Q: The target is a polyketide cyclase / dehydrase and lipid transport protein from Enhygromyxa salina, possibly a single domain of it. How does the starting minibinder sit on it?

Target: MAKVFSTRVDIAASAERVWKILADLEGYSAWNPFTPRIETTFVVGDPIVLHVSFDGAKPRRQVEILRSWAPGEQLCWGMTIGPAWLFRAERVQRVEVLGDQRCRYVSEDAFAGALSPVVELLYGGKVQRGFDALGAALKRRAESGAAQRTIAR

Starting binder: MSEKEKKIKEEATKAFKELVEEAKKLEEEEREDYALEEIAKIVLRLAKKYGKEFLKVVKEASKALQ

The predicted pose of the binder on its target:
């Protein structure tokens, strides 16, 4: 049975603003406490290299496969270890529109397979805290510039 | 639960605690990446040694300890 780690954060900014922040990988080191660096070719099916920091620790590499890079709709990547029955993970990020200057960032990561209870035990709390920290940081970044920029335009 | 099943569960629980300690050691090493594949190999070896009861212990422990 799959386990889903998730965070949902209401953001007082447009979904477009949030997507621009999410798509700007070079800016991640300035705000993203969970994955301060991500390397990708943006080609679905290619490796995507995540530099993951748990609880502020030195980031370490986690290589996955890019499954979707569609700002405005979703970002998705995942991994397998061995055959599909052993371990699978899929991370999906999306933004729900709640109004002109209101949206909800949603991040979900589903673990499945025989190894998933071990991965959940060893990393699940760290993953959940990382998602929450990322969501809060994204909210702060989107709200600090979006309202003033929108007004000034 | 039979006495045999109780004994196997106790041994599998001890093996699970050893797995957690070994995983911590792997993650404490100076590494460029996470040791997930190495942990998977350990899990598979323990599952071969203690049978499906080990995997049940892991699942129960994951629920209870989170």
């Amino acid at each position: 049975m799959a386990k889903v780690f998730s965070t949902r954060v209401d953001i007082a900014a447009s979904a477009e603003r949030v997507w621009k922040i999410l798509a700007d990988l070079e800016g991640y080191s300035a705000w993203n406490p969970f994955t301060p660096r991500i390397e990708t070719t943006f080609v679905v099916g290619d490796p995507i290299v995540l530099h993951v920091s748990f609880d502020g620790a030195k980031p370490r590499r986690q290589v996955e496969i890019l499954r979707s890079w569609a700002p405005g709709e979703q970002l998705c990547w995942g991994m397998t270890i061995g055959p599909a029955w052993l371990f699978r993970a899929e991370r999906v990020q999306r933004v729900e529109v709640l109004g002109d200057q209101r949206c909800r960032y949603v991040s979900e990561d589903a673990f499945a397979g025989a190894l998933s209870p071990v991965v959940e035990l060893l990393y699940g709390g760290k993953v959940q805290r990382g998602f929450d920290a990322l969501g809060a940081a994204l909210k702060r970044r989107a709200e600090s510039g979006a309202a003033q920029r929108t007004i000034a335009r | 639960m039979s006495e045999k099943e109780k004994k196997i569960k106790e041994e599998a629980t001890k093996a699970f605690k050893e797995l957690v300690e070994e995983a911590k050691k792997l993650e404490e090493e100076e590494r460029e990446d996470y040791a997930l594949e190495e942990i998977a190999k350990i899990v598979l070896r323990l599952a071969k040694k203690y049978g499906k009861e080990f995997l049940k212990v892991v699942k129960e422990a994951s629920k209870a300890l989170q």

A: The structures and outcomes here all come from computation, with no affinity measured. The binder's three helices lie against a largely hydrophobic target helix running from Leu115 to Tyr123, and helix 2 also reaches target Met79, Ile81 and Leu86. The binder loop after helix 1 hydrogen-bonds to target strand residues Val52, Arg60 and Arg61.

Q: What does V20T do in binder helix 1?

A: Predicted binding is unchanged. Valine and the similarly sized, more polar threonine both just graze target Leu121, though binder Leu36 loses contact with target Met79.

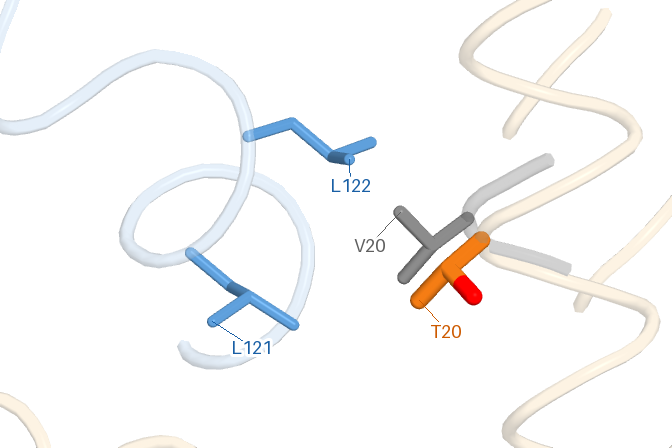
V20T near target Leu121 and Leu122, with the old side chain gray, the new one orange and target residues blue. These views use one predicted model apiece and draw its polar contacts as dashes; the description keeps to bonds found in a majority of the models.

Q: And S62F, in helix 3?

A: It ranks about the same. Serine rests against target Pro117, and phenylalanine also reaches target Ala2 and Ser116, without evident benefit.

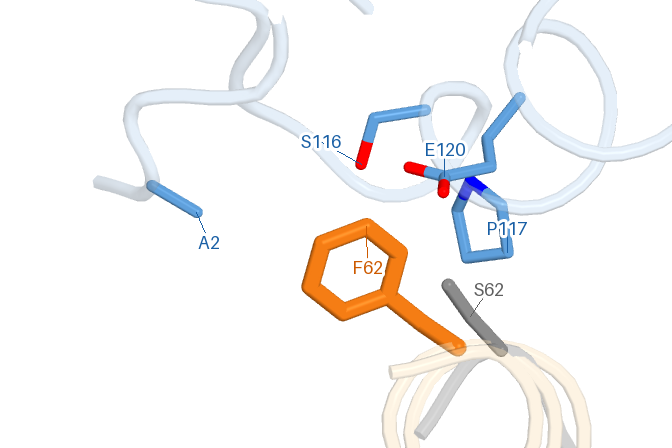
S62F beside target Ala2, Ser116 and Pro117, with the old binder laid onto the new pose.

Q: What about D33L/Y34V in the loop?

A: The pair ranks worse. Binder Asp33 originally lies against target Arg61, while binder Tyr34 contacts target Phe54, Arg60 and Tyr123 and hydrogen-bonds to the target backbone at Val52 and Arg61. The variant cannot be placed reliably. Losing tyrosine's ring and hydroxyl is a plausible cause, but neither mutation is tested alone.

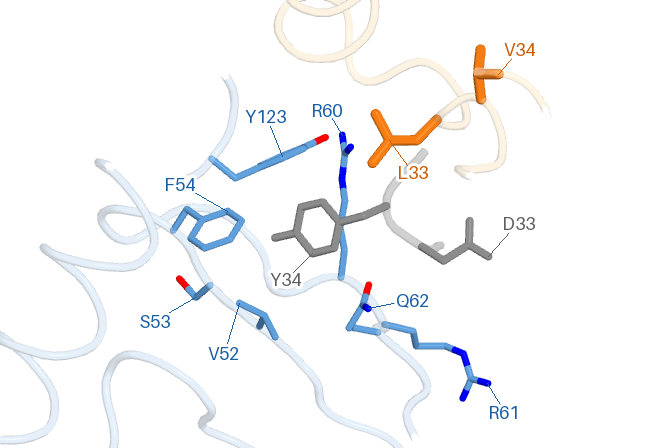
D33L/Y34V laid onto the earlier pose, near target Val52, Phe54, Arg60, Arg61 and Tyr123.

Q: How does F16K fare in helix 1?

A: The ranking holds steady. Phenylalanine has no consistent target contact, whereas lysine reaches target Leu121. Binder Leu36 loses target Met79 and Val119, perhaps offsetting that gain.

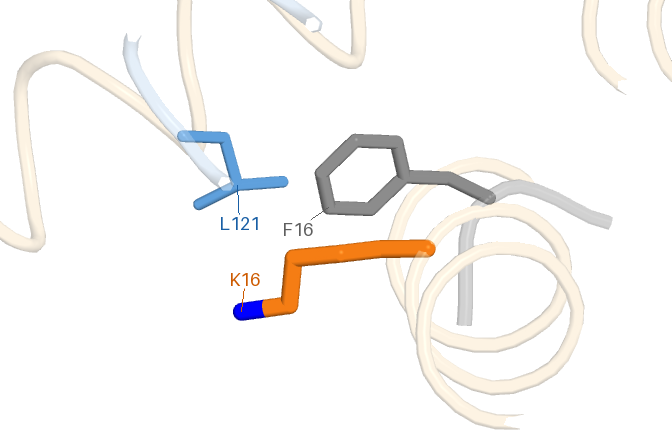
F16K beside target Leu121.

Q: What happens with S62E?

A: Predicted binding is unchanged. Glutamate keeps serine's contact with target Pro117, and its negative charge near target Glu120 has no apparent cost.

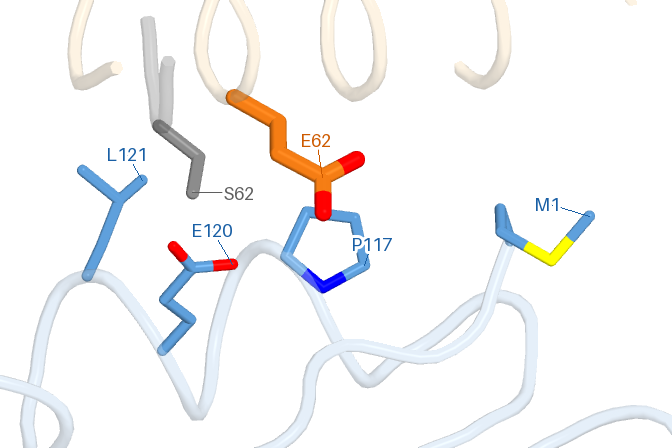
S62E near target Pro117, Glu120 and Leu121.

Q: And A35G, in the loop?

A: It ranks level with the running best. Alanine's faint touch on target Tyr123 disappears, and binder Tyr34 gains a backbone hydrogen bond to that residue. Binder Glu27 leaves the same tyrosine and switches its salt bridge from target Arg60 to Lys126, so the changes may cancel.

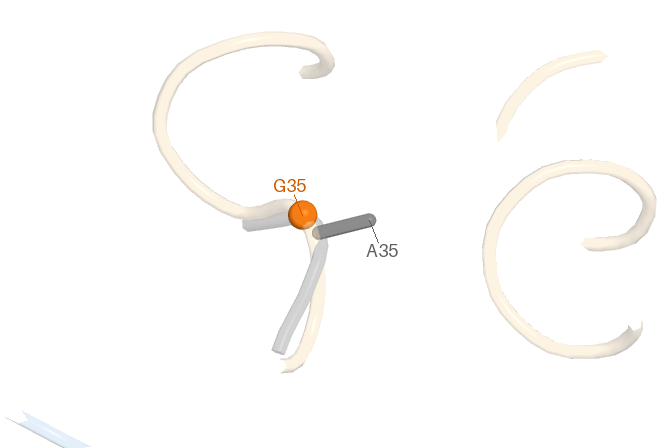
A35G, with no target residue close enough to draw.

Q: What of A40G/Q66E, in helix 2 and at the binder's tip?

A: Predicted binding stays about the same. Position 40 skims target Ile81 and Leu115, plus Leu86 as glycine, while position 66 shifts from brushing target Glu120 to Leu121. All these contacts are marginal.

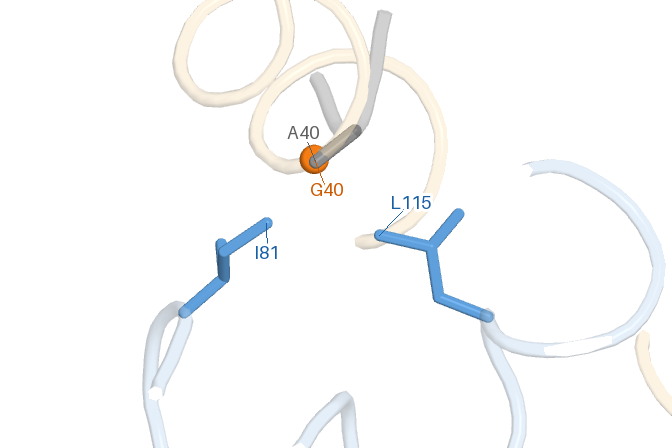
A40G near target Ile81 and Leu115.

Q: What does A23R do in helix 1?

A: It is predicted to diminish binding sharply, so the start remains the running best. Alanine nestles against target Leu122, and with arginine no dependable pose emerges. A long, charged side chain probably does not fit this hydrophobic spot.

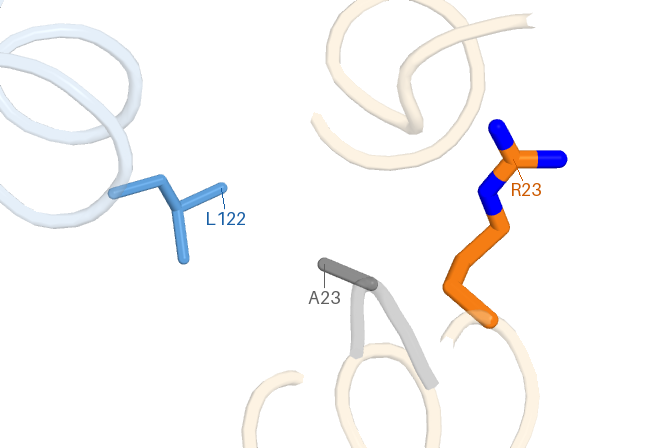
A23R laid onto the earlier pose, beside target Leu122.

Q: How about E27M/E29Q, where helix 1 meets the loop?

A: Predicted binding is improved, making this the running best. Both positions keep their backbone hydrogen bonds to target Arg60. Binder Met27 gives up glutamate's salt bridge to that arginine and hydrogen bond to target Tyr123, but lies against both target Leu122 and Tyr123. Binder Asp33 and Tyr34 gain backbone hydrogen bonds to target Arg60 and Tyr123, respectively. Nonpolar packing and a better-seated loop may explain the gain, which belongs to the pair.

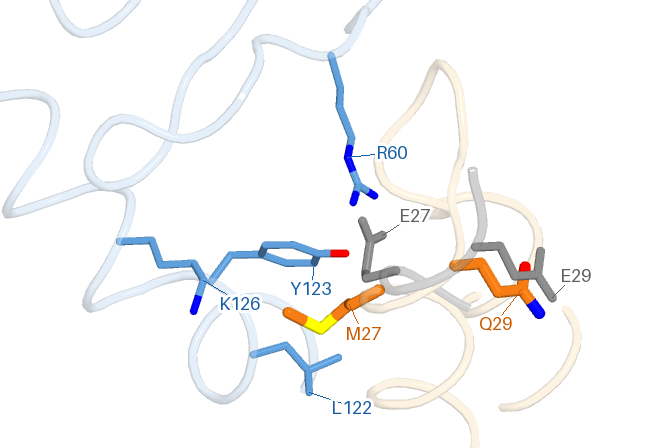
E27M/E29Q near target Arg60, Leu122 and Tyr123.

Q: What comes of Q29L/L65A, in the loop and helix 3?

A: This round is predicted to impair binding. Position 29 loses its backbone hydrogen bond to target Arg60, and position 65 goes from contacting target Glu120 and Leu121 to grazing the latter. Binder Asp33 and Tyr34 each lose a hydrogen bond too, and new contacts from binder Glu32 apparently fail to compensate. Either mutation could be responsible.

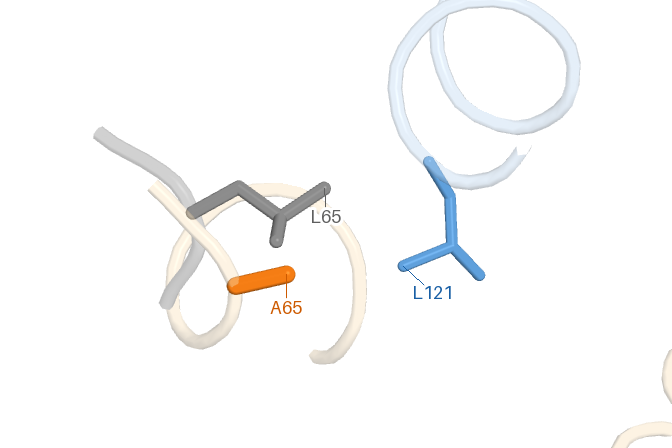
L65A beside target Leu121, with the old binder laid onto the new pose.

Q: And M27L?

A: It ranks about the same, so methionine stays. Leucine keeps the backbone bond to target Arg60 and the packing against target Tyr123, which binder Ile39 now joins, but loses target Leu122.

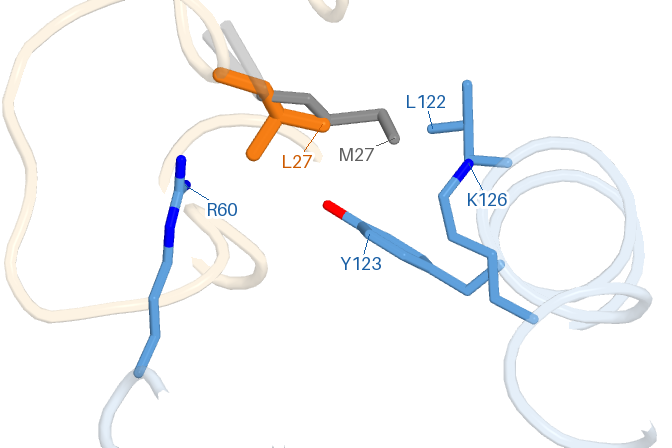
M27L near target Arg60, Leu122 and Tyr123.

Q: What does S62I do?

A: It ranks far worse. In the running best, serine touches target Pro117 and hydrogen-bonds to target Glu120, while the variant's placement is uncertain. Losing the hydroxyl hardly explains this, since phenylalanine and glutamate are tolerated, albeit in the starting design.

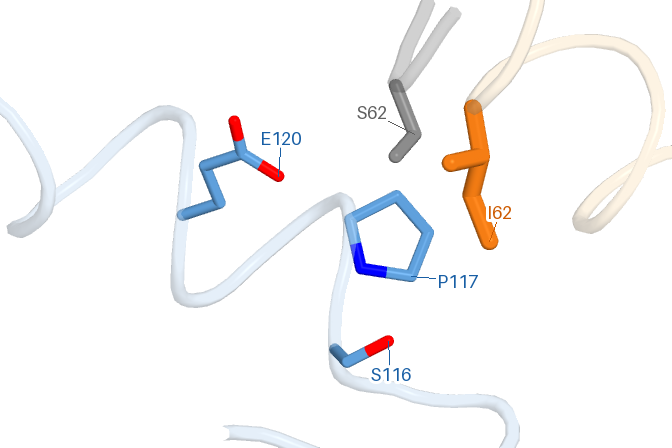
S62I near target Ser116, Pro117 and Glu120.

Q: How does M27I compare?

A: Predicted binding is greatly reduced. Methionine's contacts with target Arg60, Leu122 and Tyr123 give way to an unreliable pose. Since leucine is tolerated, the trouble may be shape: isoleucine branches right beside the backbone.

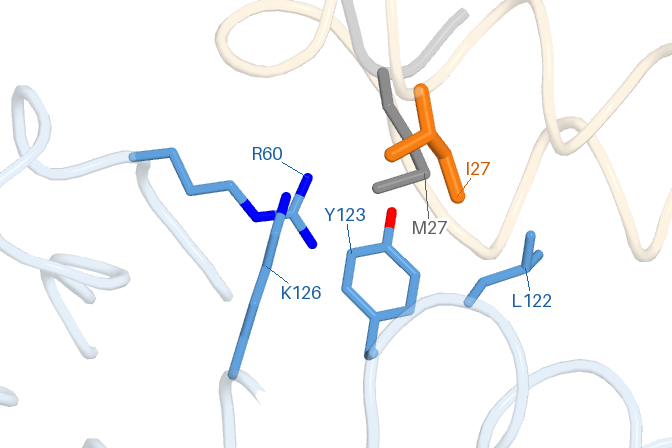
M27I near target Arg60, Leu122 and Tyr123.

Q: What about V20I?

A: It ranks better and is carried forward. Valine has no consistent contact in the running best, but isoleucine reaches target Leu121. Its extra carbon probably bridges a gap that valine and threonine cannot.

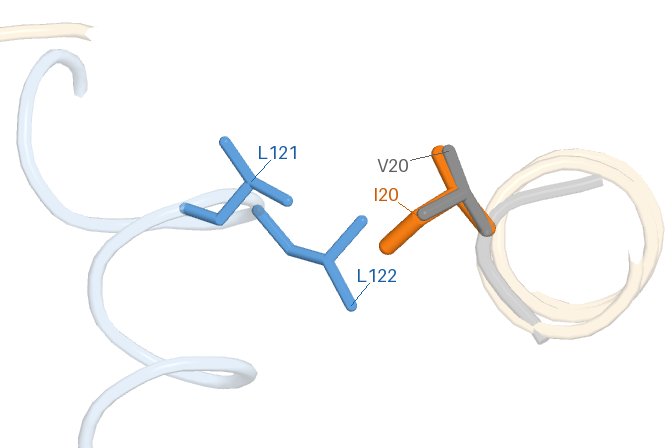
V20I beside target Leu121 and Leu122.

Q: And V43F, in helix 2?

A: It is predicted to boost binding strongly and joins the running best. Valine contacts only target Leu115, whereas phenylalanine adds target Leu86, Ala114 and Val118. The ring seems to fill a hydrophobic hollow between the target's helix and adjacent loops.

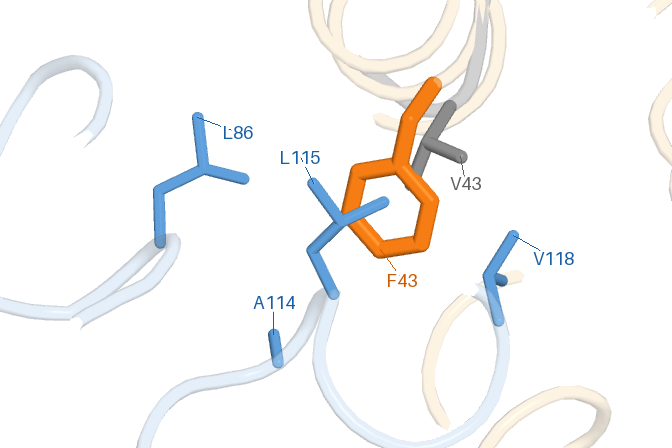
V43F among target Leu86, Ala114, Leu115 and Val118.

Q: What happens with K24I/E32D, in helix 1 and the loop?

A: Predicted binding is unchanged, and neither is kept. Position 24 still just brushes target Leu122. Position 32 retains its bond to target Arg61, which joins two backbones and so need not depend on side-chain length.

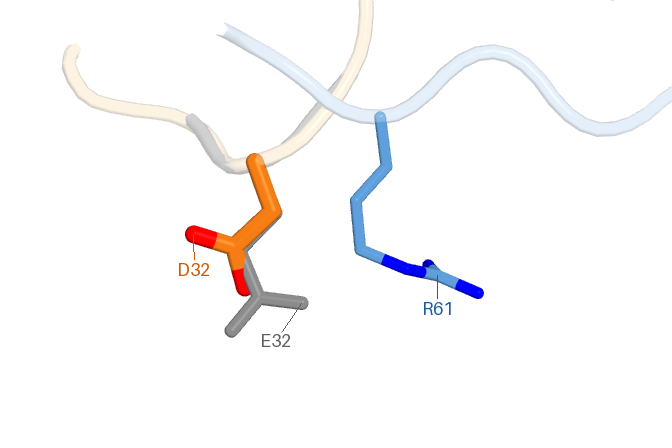
E32D beside target Arg61.

Q: How does M27E/F43L fare?

A: It is predicted to destabilize the complex. Binder Glu27 regains its polar bonds to target Arg60 and Tyr123 but loses target Leu122, and two loop hydrogen bonds vanish. Binder Leu43 holds only target Leu115. Thinner hydrophobic packing is a likely cause, though each mutation's share is unknown.

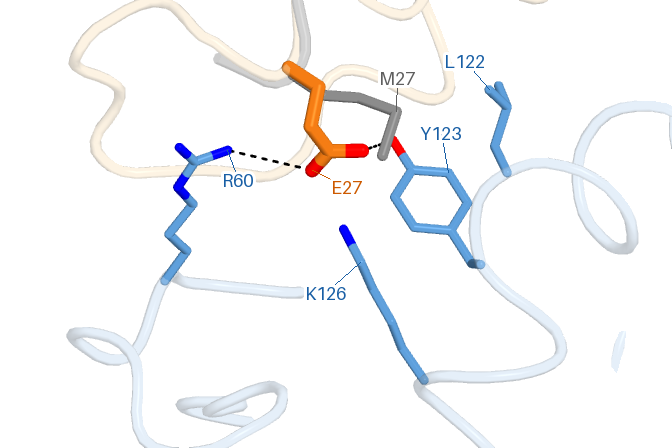
M27E near target Arg60, Leu122 and Tyr123.

Q: And E53M/S62T, both in helix 3?

A: The pair ranks better and becomes the running best. Position 53 has no steady target contact either way, and threonine meets target Pro117 as serine does. Binder Phe16 and Leu36 gain contacts with target Val118 and Ile81, respectively, while others lapse. The contacts do not clearly explain the gain or single out either mutation.

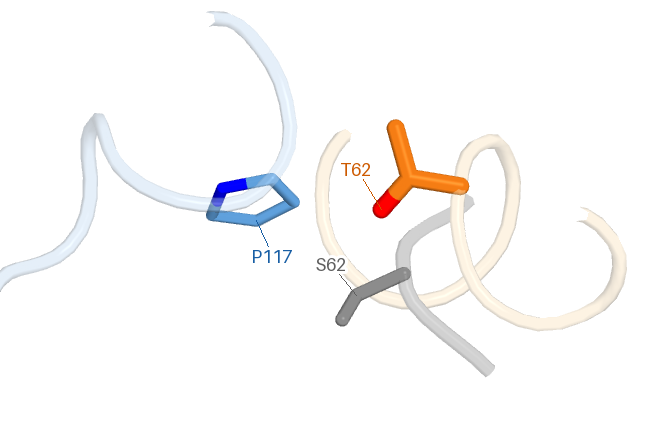
S62T beside target Pro117.

Q: Which design is best overall?

A: The one carrying V20I/E27M/E29Q/V43F/E53M/S62T. It ranks far better than the start, and its interface is predicted with confidence.

Final binder: MSEKEKKIKEEATKAFKELIEEAKKLMEQEREDYALEEIAKIFLRLAKKYGKMFLKVVKEATKALQ

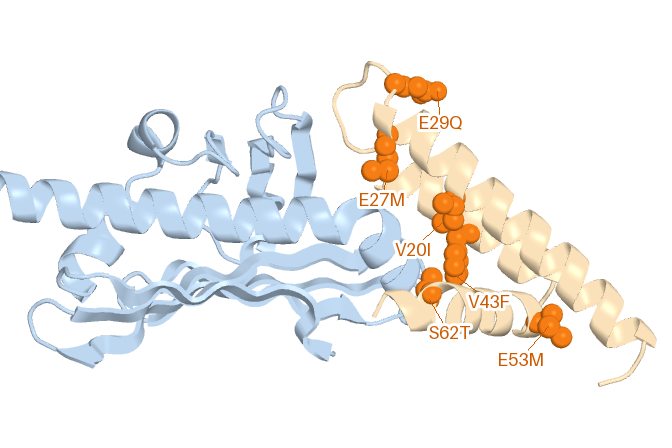
The final complex, with the target pale blue, the binder pale orange and side chains that differ from the start as orange spheres.

Q: What does this target want from a binder?

A: The predictions favor well-fitted hydrophobic side chains along the target's helix. The clearest cases are an aromatic ring at binder position 43, among target Leu86, Ala114, Leu115 and Val118, and isoleucine at binder position 20, against target Leu121 and Leu122. They also favor a small residue at binder position 23 and methionine or leucine at 27.

Paired mutations give less direct support for keeping binder Gln29, Asp33 and Tyr34 in the loop that hydrogen-bonds around target Arg60, along with binder Met53, Thr62 and Leu65 in helix 3. In the binder, the predictions argue against arginine at 23, isoleucine at 27 or 62, and combinations that strip the loop's hydrogen bonds or shrink Tyr34, Phe43 or Leu65.